# Mutating a minibinder against a DUF985 protein

The target is a DUF985 domain-containing protein from Actinomycetota.

Target sequence: MGEDPSMSRLDDPTTSADDLIDTLGLEPHPEGGWYRQTWASPDLVTAHGGQRPAMTSILFLLRPGEVSRWHRVASAEIWLWQGGGVLELTFGGTARRPSPGPAGLLGPHAAAGEVPQLVVPAGQWQTAAPRDGRHVLVGCVVAPGFDWADFELLAD

Starting binder sequence: GIEELERQVEALAASDDPDAYEKIQKLVMRALAKGLPMTDEEIRLLVEIMKAASKLSPKALRRGNLSPEEIVAEKKKVNGLVNELIRVGKANR

Backbone model:
């Protein structure tokens, strides 16, 4: 018998984050955390001064204590909760520098005000961190699709 | 510090490797993700290098976002940013 009959669930908050990083093939992201692009649309659109995929998607993971640092993207972005603990996503407005504003909670407990997805409007600063000491796995969808030319990381 | 990163990026920018800019992008992404000890100015320069290099990857060039003239200008921009990164890094040491 060549397979382990016991398998960790992707959505289980007690699953080892490092095992998920290895299993899902995630790599470090410059904003913090771990990611892999899972899809880029073969259809191109004109956006942001050039051609972009119509849509892109990634898996993104934050370990406890890790932060998605203040950043913004020229396109709109949807964060989709996939597993683990609760993630707090804070919006920072559209000025030259972020100013912490409203926050949302990504997670599975609707009665506690957690939601399965949040939209960050195009050009809005955002930051995120796990709230409850557990890793969080999300999907992130960007349309028009993500390009590093559209990415800005706060550096003063 | 980031001395080794500086040497690697400089060498790639000067090379004939058709994948040089993709490699520069990846090296810079990993350095930013690892949180190497860096000043705010070094972080800013690295982000600008990553963005400029991303426009010059083979994949990006196939999309046709840049004219031949813009490609030349963007390569000069990468070289200038790399030189500034090295200058700032030496001043911090």
């Amino acid at each position: 018998m060549g397979e382990d009959p016991s398998m960790s669930r992707l959505d289980d908050p007690t699953t080892s984050a490092d095992d998920l990083i290895d299993t899902l093939g995630l790599e470090p992201h410059p904003e913090g955390g771990w990611y892999r692009q899972t899809w880029a649309s073969p259809d191109l659109v004109t956006a942001h001064g050039g051609q972009r995929p119509a849509m892109t998607s990634i898996l993104f993971l934050l370990r406890p204590g890790e932060v998605s640092r203040w950043h913004r993207v020229a396109s709109a972005e949807i964060w989709l909760w996939q597993g683990g603990g609760v993630l707090e996503l804070t919006f920072g407005g559209t000025a030259r520098r972020p100013s912490p504003g409203p926050a949302g909670l990504l997670g599975p407990h609707a009665a506690a005000g957690e939601v399965p997805q949040l939209v960050v409007p195009a050009g809005q600063w955002q930051t995120a961190a796990p709230r409850d000491g557990r890793h969080v796995l999300v999907g992130c969808v960007v349309a028009p699709g993500f390009d590093w030319a559209d990415f800005e990381l706060l550096a003063d | 510090g980031i001395e080794e990163l500086e040497r690697q990026v400089e060498a790639l920018a000067a090379s004939d490797d058709p994948d040089a800019y993709e490699k520069i992008q990846k090296l810079v992404m990993r350095a930013l993700a690892k949180g190497l000890p860096m000043t705010d100015e070094e972080i800013r320069l690295l982000v600008e290098i990553m963005k400029a290099a991303s426009k010059l990857s083979p994949k990006a060039l196939r999309r046709g976002n840049l004219s031949p003239e813009e490609i030349v200008a963007e390569k000069k921009k990468v070289n200038g940013l790399v030189n500034e990164l090295i200058r700032v890094g030496k001043a911090n040491r």

All structures and binding effects described here are computed predictions, not measurements.

## 1. M to W at position 50

Binder M50, in helix 3, nestles against target P30, W148 and F151. Changing it to W is predicted to impair binding severely, so the starting design remains the parent. The mutant cannot be placed on the target with any certainty. Probably the rigid indole is too large for a space that suits a slim, flexible methionine.

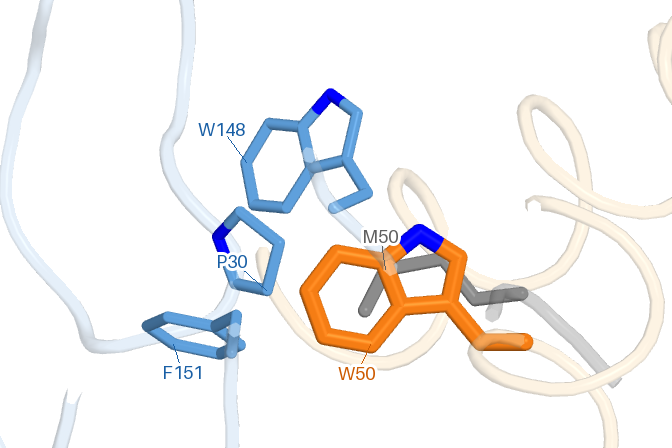
M to W at binder position 50, with the old side chain in gray, the new one in orange and target P30, W148 and F151 in blue. Each close-up shows one of several predicted models, with close polar atoms joined by dashes; the text follows the consensus of the predictions, so the two can differ.

## 2. A to G at position 33

In helix 2, binder A33 rests against target P28 and H29. The calculation favors glycine here, and this mutant becomes the parent. G33 only grazes target P28, H29 and P30. Losing the methyl group may let the helix settle more comfortably against this stretch, though the contacts alone do not explain the gain.

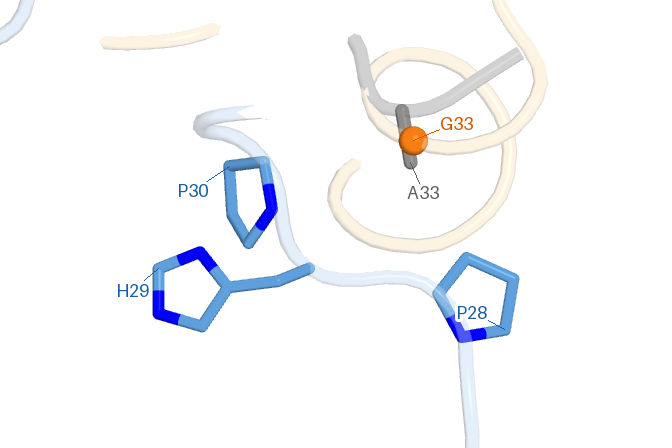
A to G at binder position 33, beside target P28, H29 and P30.

## 3. M to Y at position 50

Tyrosine replaces binder M50, which contacts target P30, W148 and F151. The mutant is far inferior by the score and is dropped. No reliable binding geometry emerges. As with tryptophan, the likely trouble is fitting a broad, stiff ring where methionine can bend, even though the site has aromatic neighbors to offer.

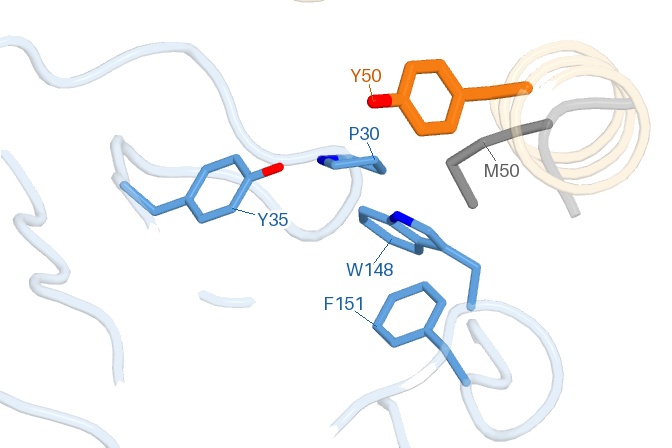
M to Y at binder position 50, among target P30, Y35, W148 and F151.

## 4. R to Q at position 30

Binder R30, in helix 2, forms a salt bridge with target E27 in the parent. Glutamine leaves predicted binding about the same, and R30 stays. Q30 makes only glancing contact with target E27 and P28. The salt bridge seems to be worth little, as is common when water competes for both charges.

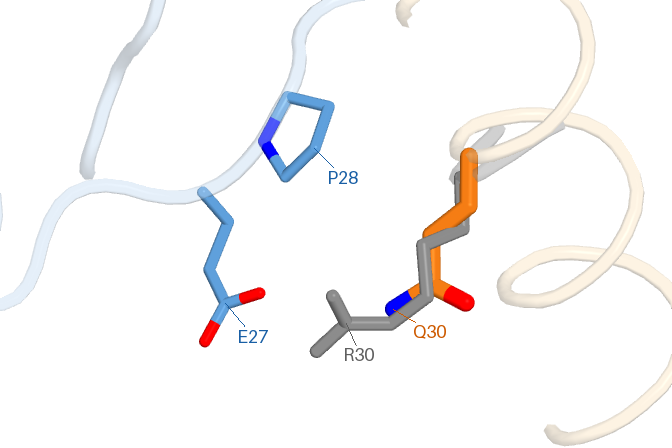
R to Q at binder position 30, near target E27 and P28.

## 5. K to V at position 51 and N to F at position 65

Binder K51, in helix 3, lies against target W148 and A149 and hydrogen-bonds to the backbone of F151. Binder N65, in a loop, touches target G50 and hydrogen-bonds to the backbone of Q51. The calculation strongly disfavors the double mutant, so the parent stands. Its position on the target is uncertain. Neither new side chain can form a hydrogen bond, a plausible cause, but the two effects cannot be separated.

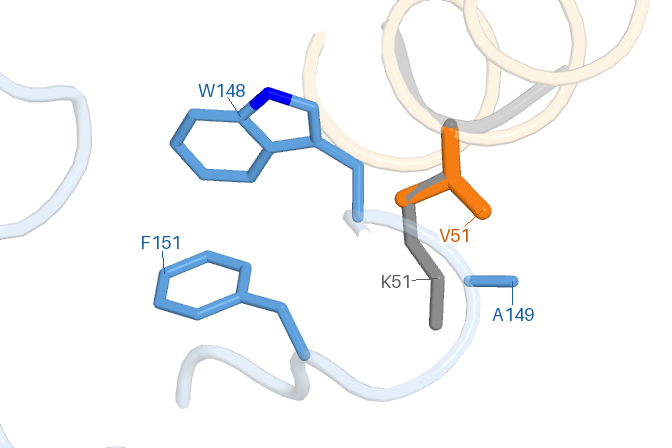
K to V at binder position 51, with the mutant laid onto the parent's pose beside target W148, A149 and F151.

## 6. R to E at position 44

Binder R44, in helix 3, just brushes target A155. Reversing its charge makes no real difference by the score, and the mutation is not kept. E44 sits more closely against target A155, but this position appears to care little about the sign of its charge.

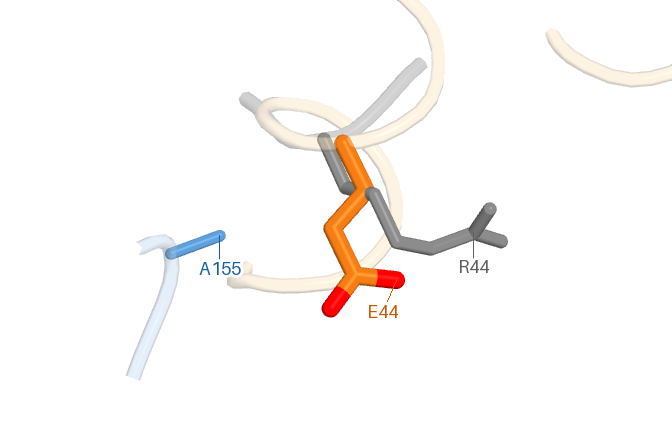
R to E at binder position 44, next to target A155.

## 7. K to R at position 55

Farther along helix 3, binder K55 has only marginal contact with target A149. The calculation is indifferent to arginine, so the parent keeps its lysine. R55 makes fuller contact with target A149, yet a little more surface with the same charge apparently adds nothing useful.

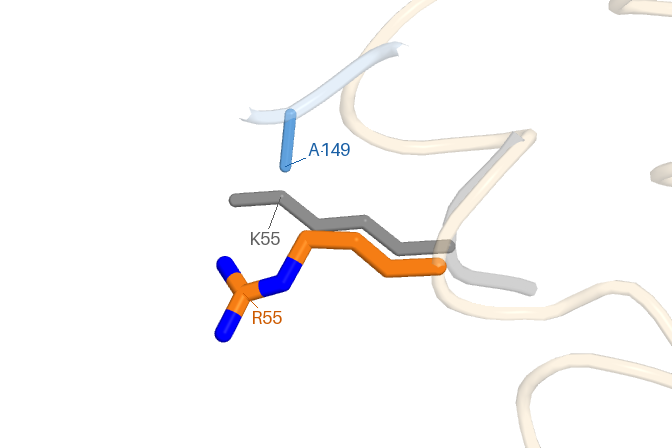
K to R at binder position 55, next to target A149.

## 8. K to L at position 34

Binder K34, in helix 2, scarcely reaches target P28. Leucine is predicted to improve binding and is carried forward alongside G33. L34 leans against the ring of target P28, and this nonpolar contact is the likely source of the gain. Elsewhere, binder D40 comes close to target D156, an approach of like charges that does not cancel the benefit.

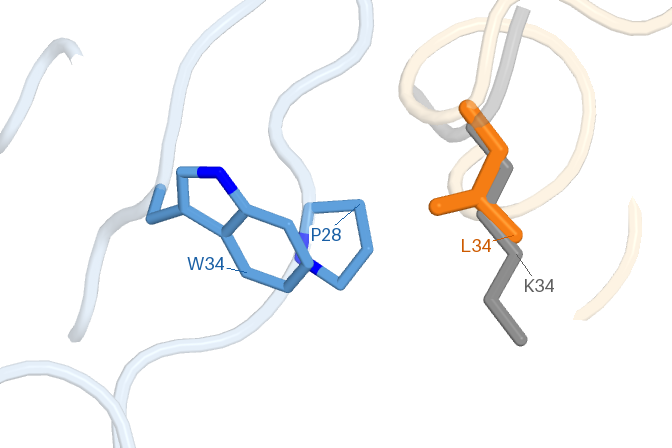
K to L at binder position 34, with target P28 and W34.

## 9. L to P at position 34 and M to R at position 50

Binder L34 covers target P28, while binder M50 meets target P30, W148 and F151. Together these mutations are predicted to impair binding greatly, and both are discarded. The calculation finds no convincing complex. Proline could distort helix 2, and arginine would bring a charge into a nonpolar site; either might be enough.

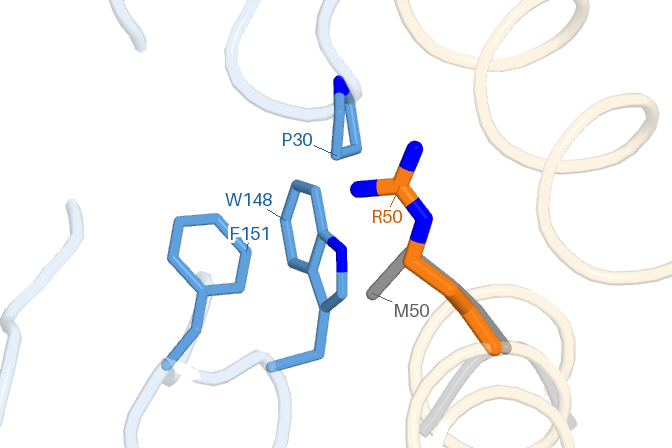
M to R at binder position 50, among target P30, W148 and F151.

## 10. M to I at position 50 and S to M at position 54

These binder residues lie a turn apart in helix 3. Both touch target W148, and M50 also reaches target P30 and F151. By the score, the mutant is far inferior to the parent, which is retained. There is no trustworthy arrangement to inspect. Isoleucine is hydrophobic but shorter than methionine and branched near the backbone, so it may fit poorly, while binder M54 may crowd target W148.

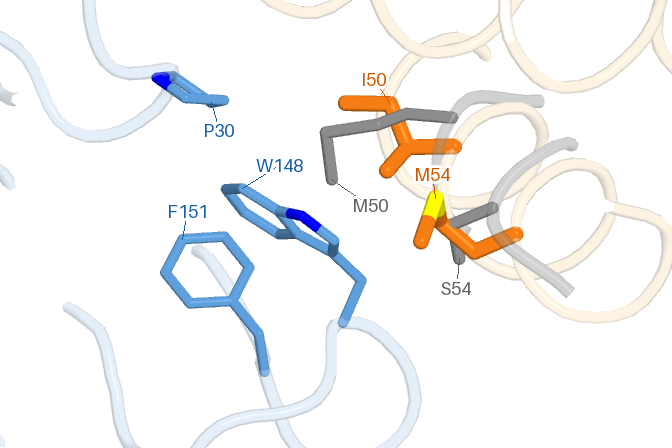
M to I at binder position 50 and S to M at position 54, with target P30, W148 and F151.

## 11. L to V at position 34 and D to E at position 40

Binder L34 contacts target P28, and binder D40, in helix 3, sits near the similarly charged target D156. This pair is disfavored by the calculation and is not adopted. V34 still touches target P28, while E40 lies against target A155 and D156, with the like charges still close. Binder R30 regains its salt bridge to target E27, and binder R44 and R63 pick up target A155 and Q51, respectively. These additions may be outweighed by valine's smaller surface, the longer acid's repulsion, or both.

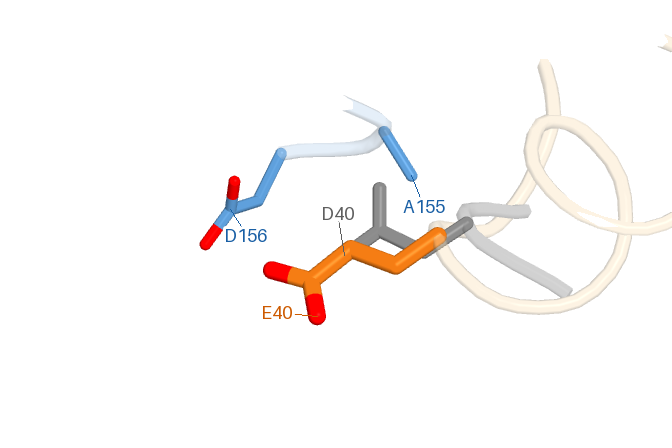
D to E at binder position 40, beside target A155 and D156.

## 12. Q to M at position 25 and M to L at position 29

In helix 2, binder Q25 skims target W148, and binder M29 spans target P30, Y35 and W148. The mutations are predicted to impair binding sharply, leaving the parent in place. M25 remains peripheral, and L29 keeps target P30 and W148 but misses Y35. Binder M50 also loses target P30 and binder K51 loses W148, although binder K55 gains target A149 and binder D40 moves away from target D156. Leucine's shorter reach may loosen the center of the interface, but it is not tested alone.

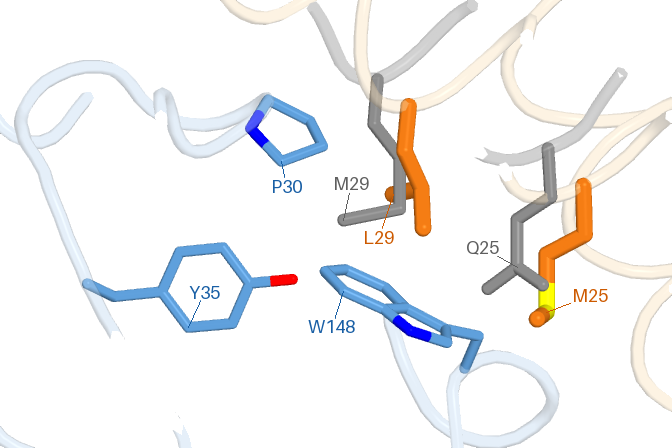
M to L at binder position 29 and Q to M at position 25, with target P30, Y35 and W148.

## 13. D to K at position 40 and R to Y at position 44

Binder D40 lies near the acidic target D156, and binder R44 lightly touches target A155 and D156. The mutant is about level with the parent by the score and is set aside. K40 now contacts target D156 and forms a salt bridge with it, Y44 hardly reaches target A155, and binder R63 loses target P53. Either the new charge pair is worth little or the other changes offset it.

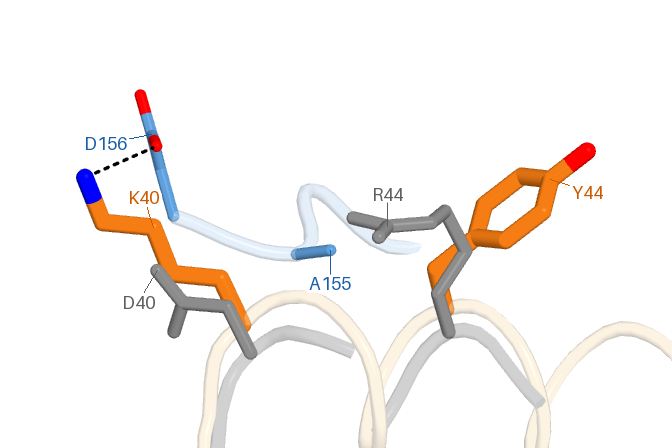
D to K at binder position 40 and R to Y at position 44, near target A155 and D156.

## 14. K to Q at position 55 and K to E at position 59

Binder K55 grazes target A149, whereas binder K59, in helix 4, has no consistent partner on the target. The double mutant is superior by the score and becomes the parent. Q55 hydrogen-bonds to target D147, and E59 still makes no lasting contact. The hydrogen bond is an attractive explanation, but E59 could contribute indirectly, through overall charge or helix stability.

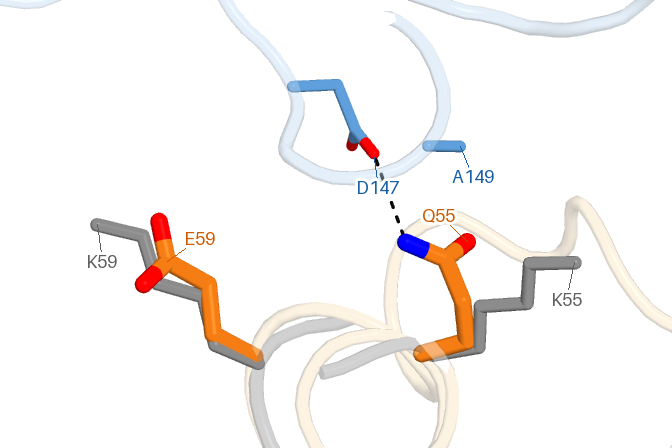
K to Q at binder position 55 and K to E at position 59, with target D147 and A149.

## 15. I to S at position 43

Binder I43, in helix 3, rests on target A155. With serine, predicted binding is essentially unchanged, and the parent keeps I43. S43 has no stable contact with the target. Binder L32 also loses its backbone hydrogen bond to target R69, and binder V47 loses target L153. The contacts do not explain why this costs so little; this part of the interface may simply be forgiving.

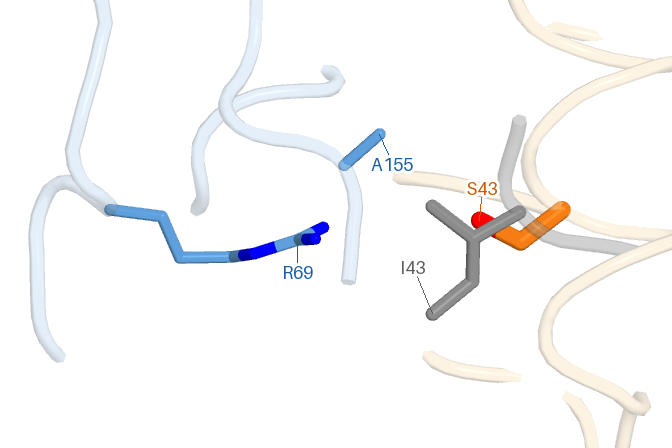
I to S at binder position 43, with target R69 and A155.

## 16. Q to E at position 25 and L to I at position 32

Binder Q25 is just within reach of target W148. Binder L32, also in helix 2, sits against target P30 and makes a backbone hydrogen bond to target R69. The calculation heavily disfavors this mutant, and neither mutation is kept. E25 gains a hydrogen bond to target W148, while I32 retains target P30 but loses the bond to R69. That bond vanishes harmlessly in mutant 15, so its loss is an unlikely explanation by itself. Isoleucine's branching in a helix, or a charge beside the nonpolar patch, may matter more.

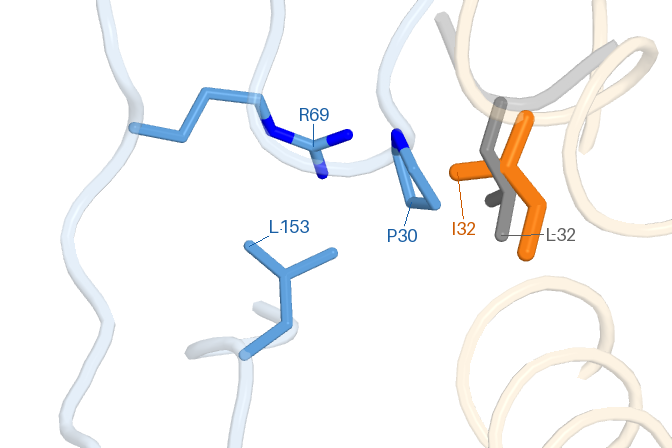
L to I at binder position 32, with target P30, R69 and L153.

## 17. D to N at position 40 and Q to F at position 55

In this parent, binder D40 touches target D156, and binder Q55 hydrogen-bonds to target D147. The mutant is inferior by the score, so the parent stands. N40 contacts target A155 and D156, and F55 lies against target A149 without the bond to D147. Binder N65 also loses its contact with target G50 and its hydrogen bond to the Q51 backbone. The missing hydrogen bonds may account for the decline, though neither mutation is isolated.

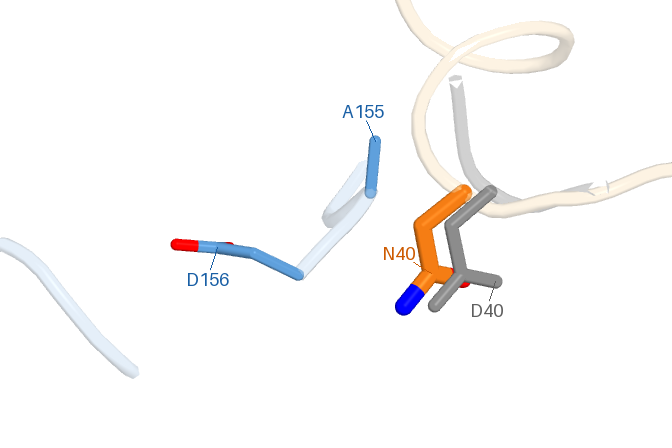
D to N at binder position 40, beside target A155 and D156.

## The final design and what the target wants

The best design is mutant 14, which carries A to G at position 33, K to L at position 34, K to Q at position 55 and K to E at position 59. It is far superior to the start by the score, and its interface is predicted with confidence.

Final binder sequence: GIEELERQVEALAASDDPDAYEKIQKLVMRALGLGLPMTDEEIRLLVEIMKAASQLSPEALRRGNLSPEEIVAEKKKVNGLVNELIRVGKANR

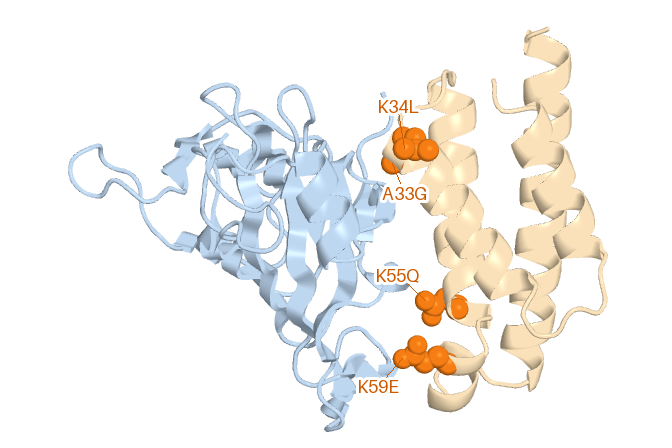
The whole final complex, with the target in pale blue, the binder in pale orange and the side chains that differ from the start as orange spheres.

The predictions favor a binder that covers target P30, Y35, W148 and F151 with long, flexible, nonpolar side chains, here binder M29 and M50, flanked by L32 and a small S54. Beside target P28, they favor glycine at binder position 33 and leucine at 34.

Around this center, the favored design makes polar contacts: binder K51 and N65 hydrogen-bond to the target backbone at F151 and Q51, and binder Q55 and R63 engage target D147. Binder positions 30, 43 and 44 look tolerant, and a salt bridge from position 40 to target D156 brings no net gain in the mutant that has it.

The predictions argue most strongly against disturbing the center. Every mutant with an aromatic, charged or branched residue at binder position 50 fares much worse, though only the aromatics are tested alone. On the less direct evidence of paired mutations, they also favor avoiding a shorter side chain at binder position 29, isoleucine at 32, proline at 34, and nonpolar replacements for the hydrogen-bonding residues at 51, 55 and 65.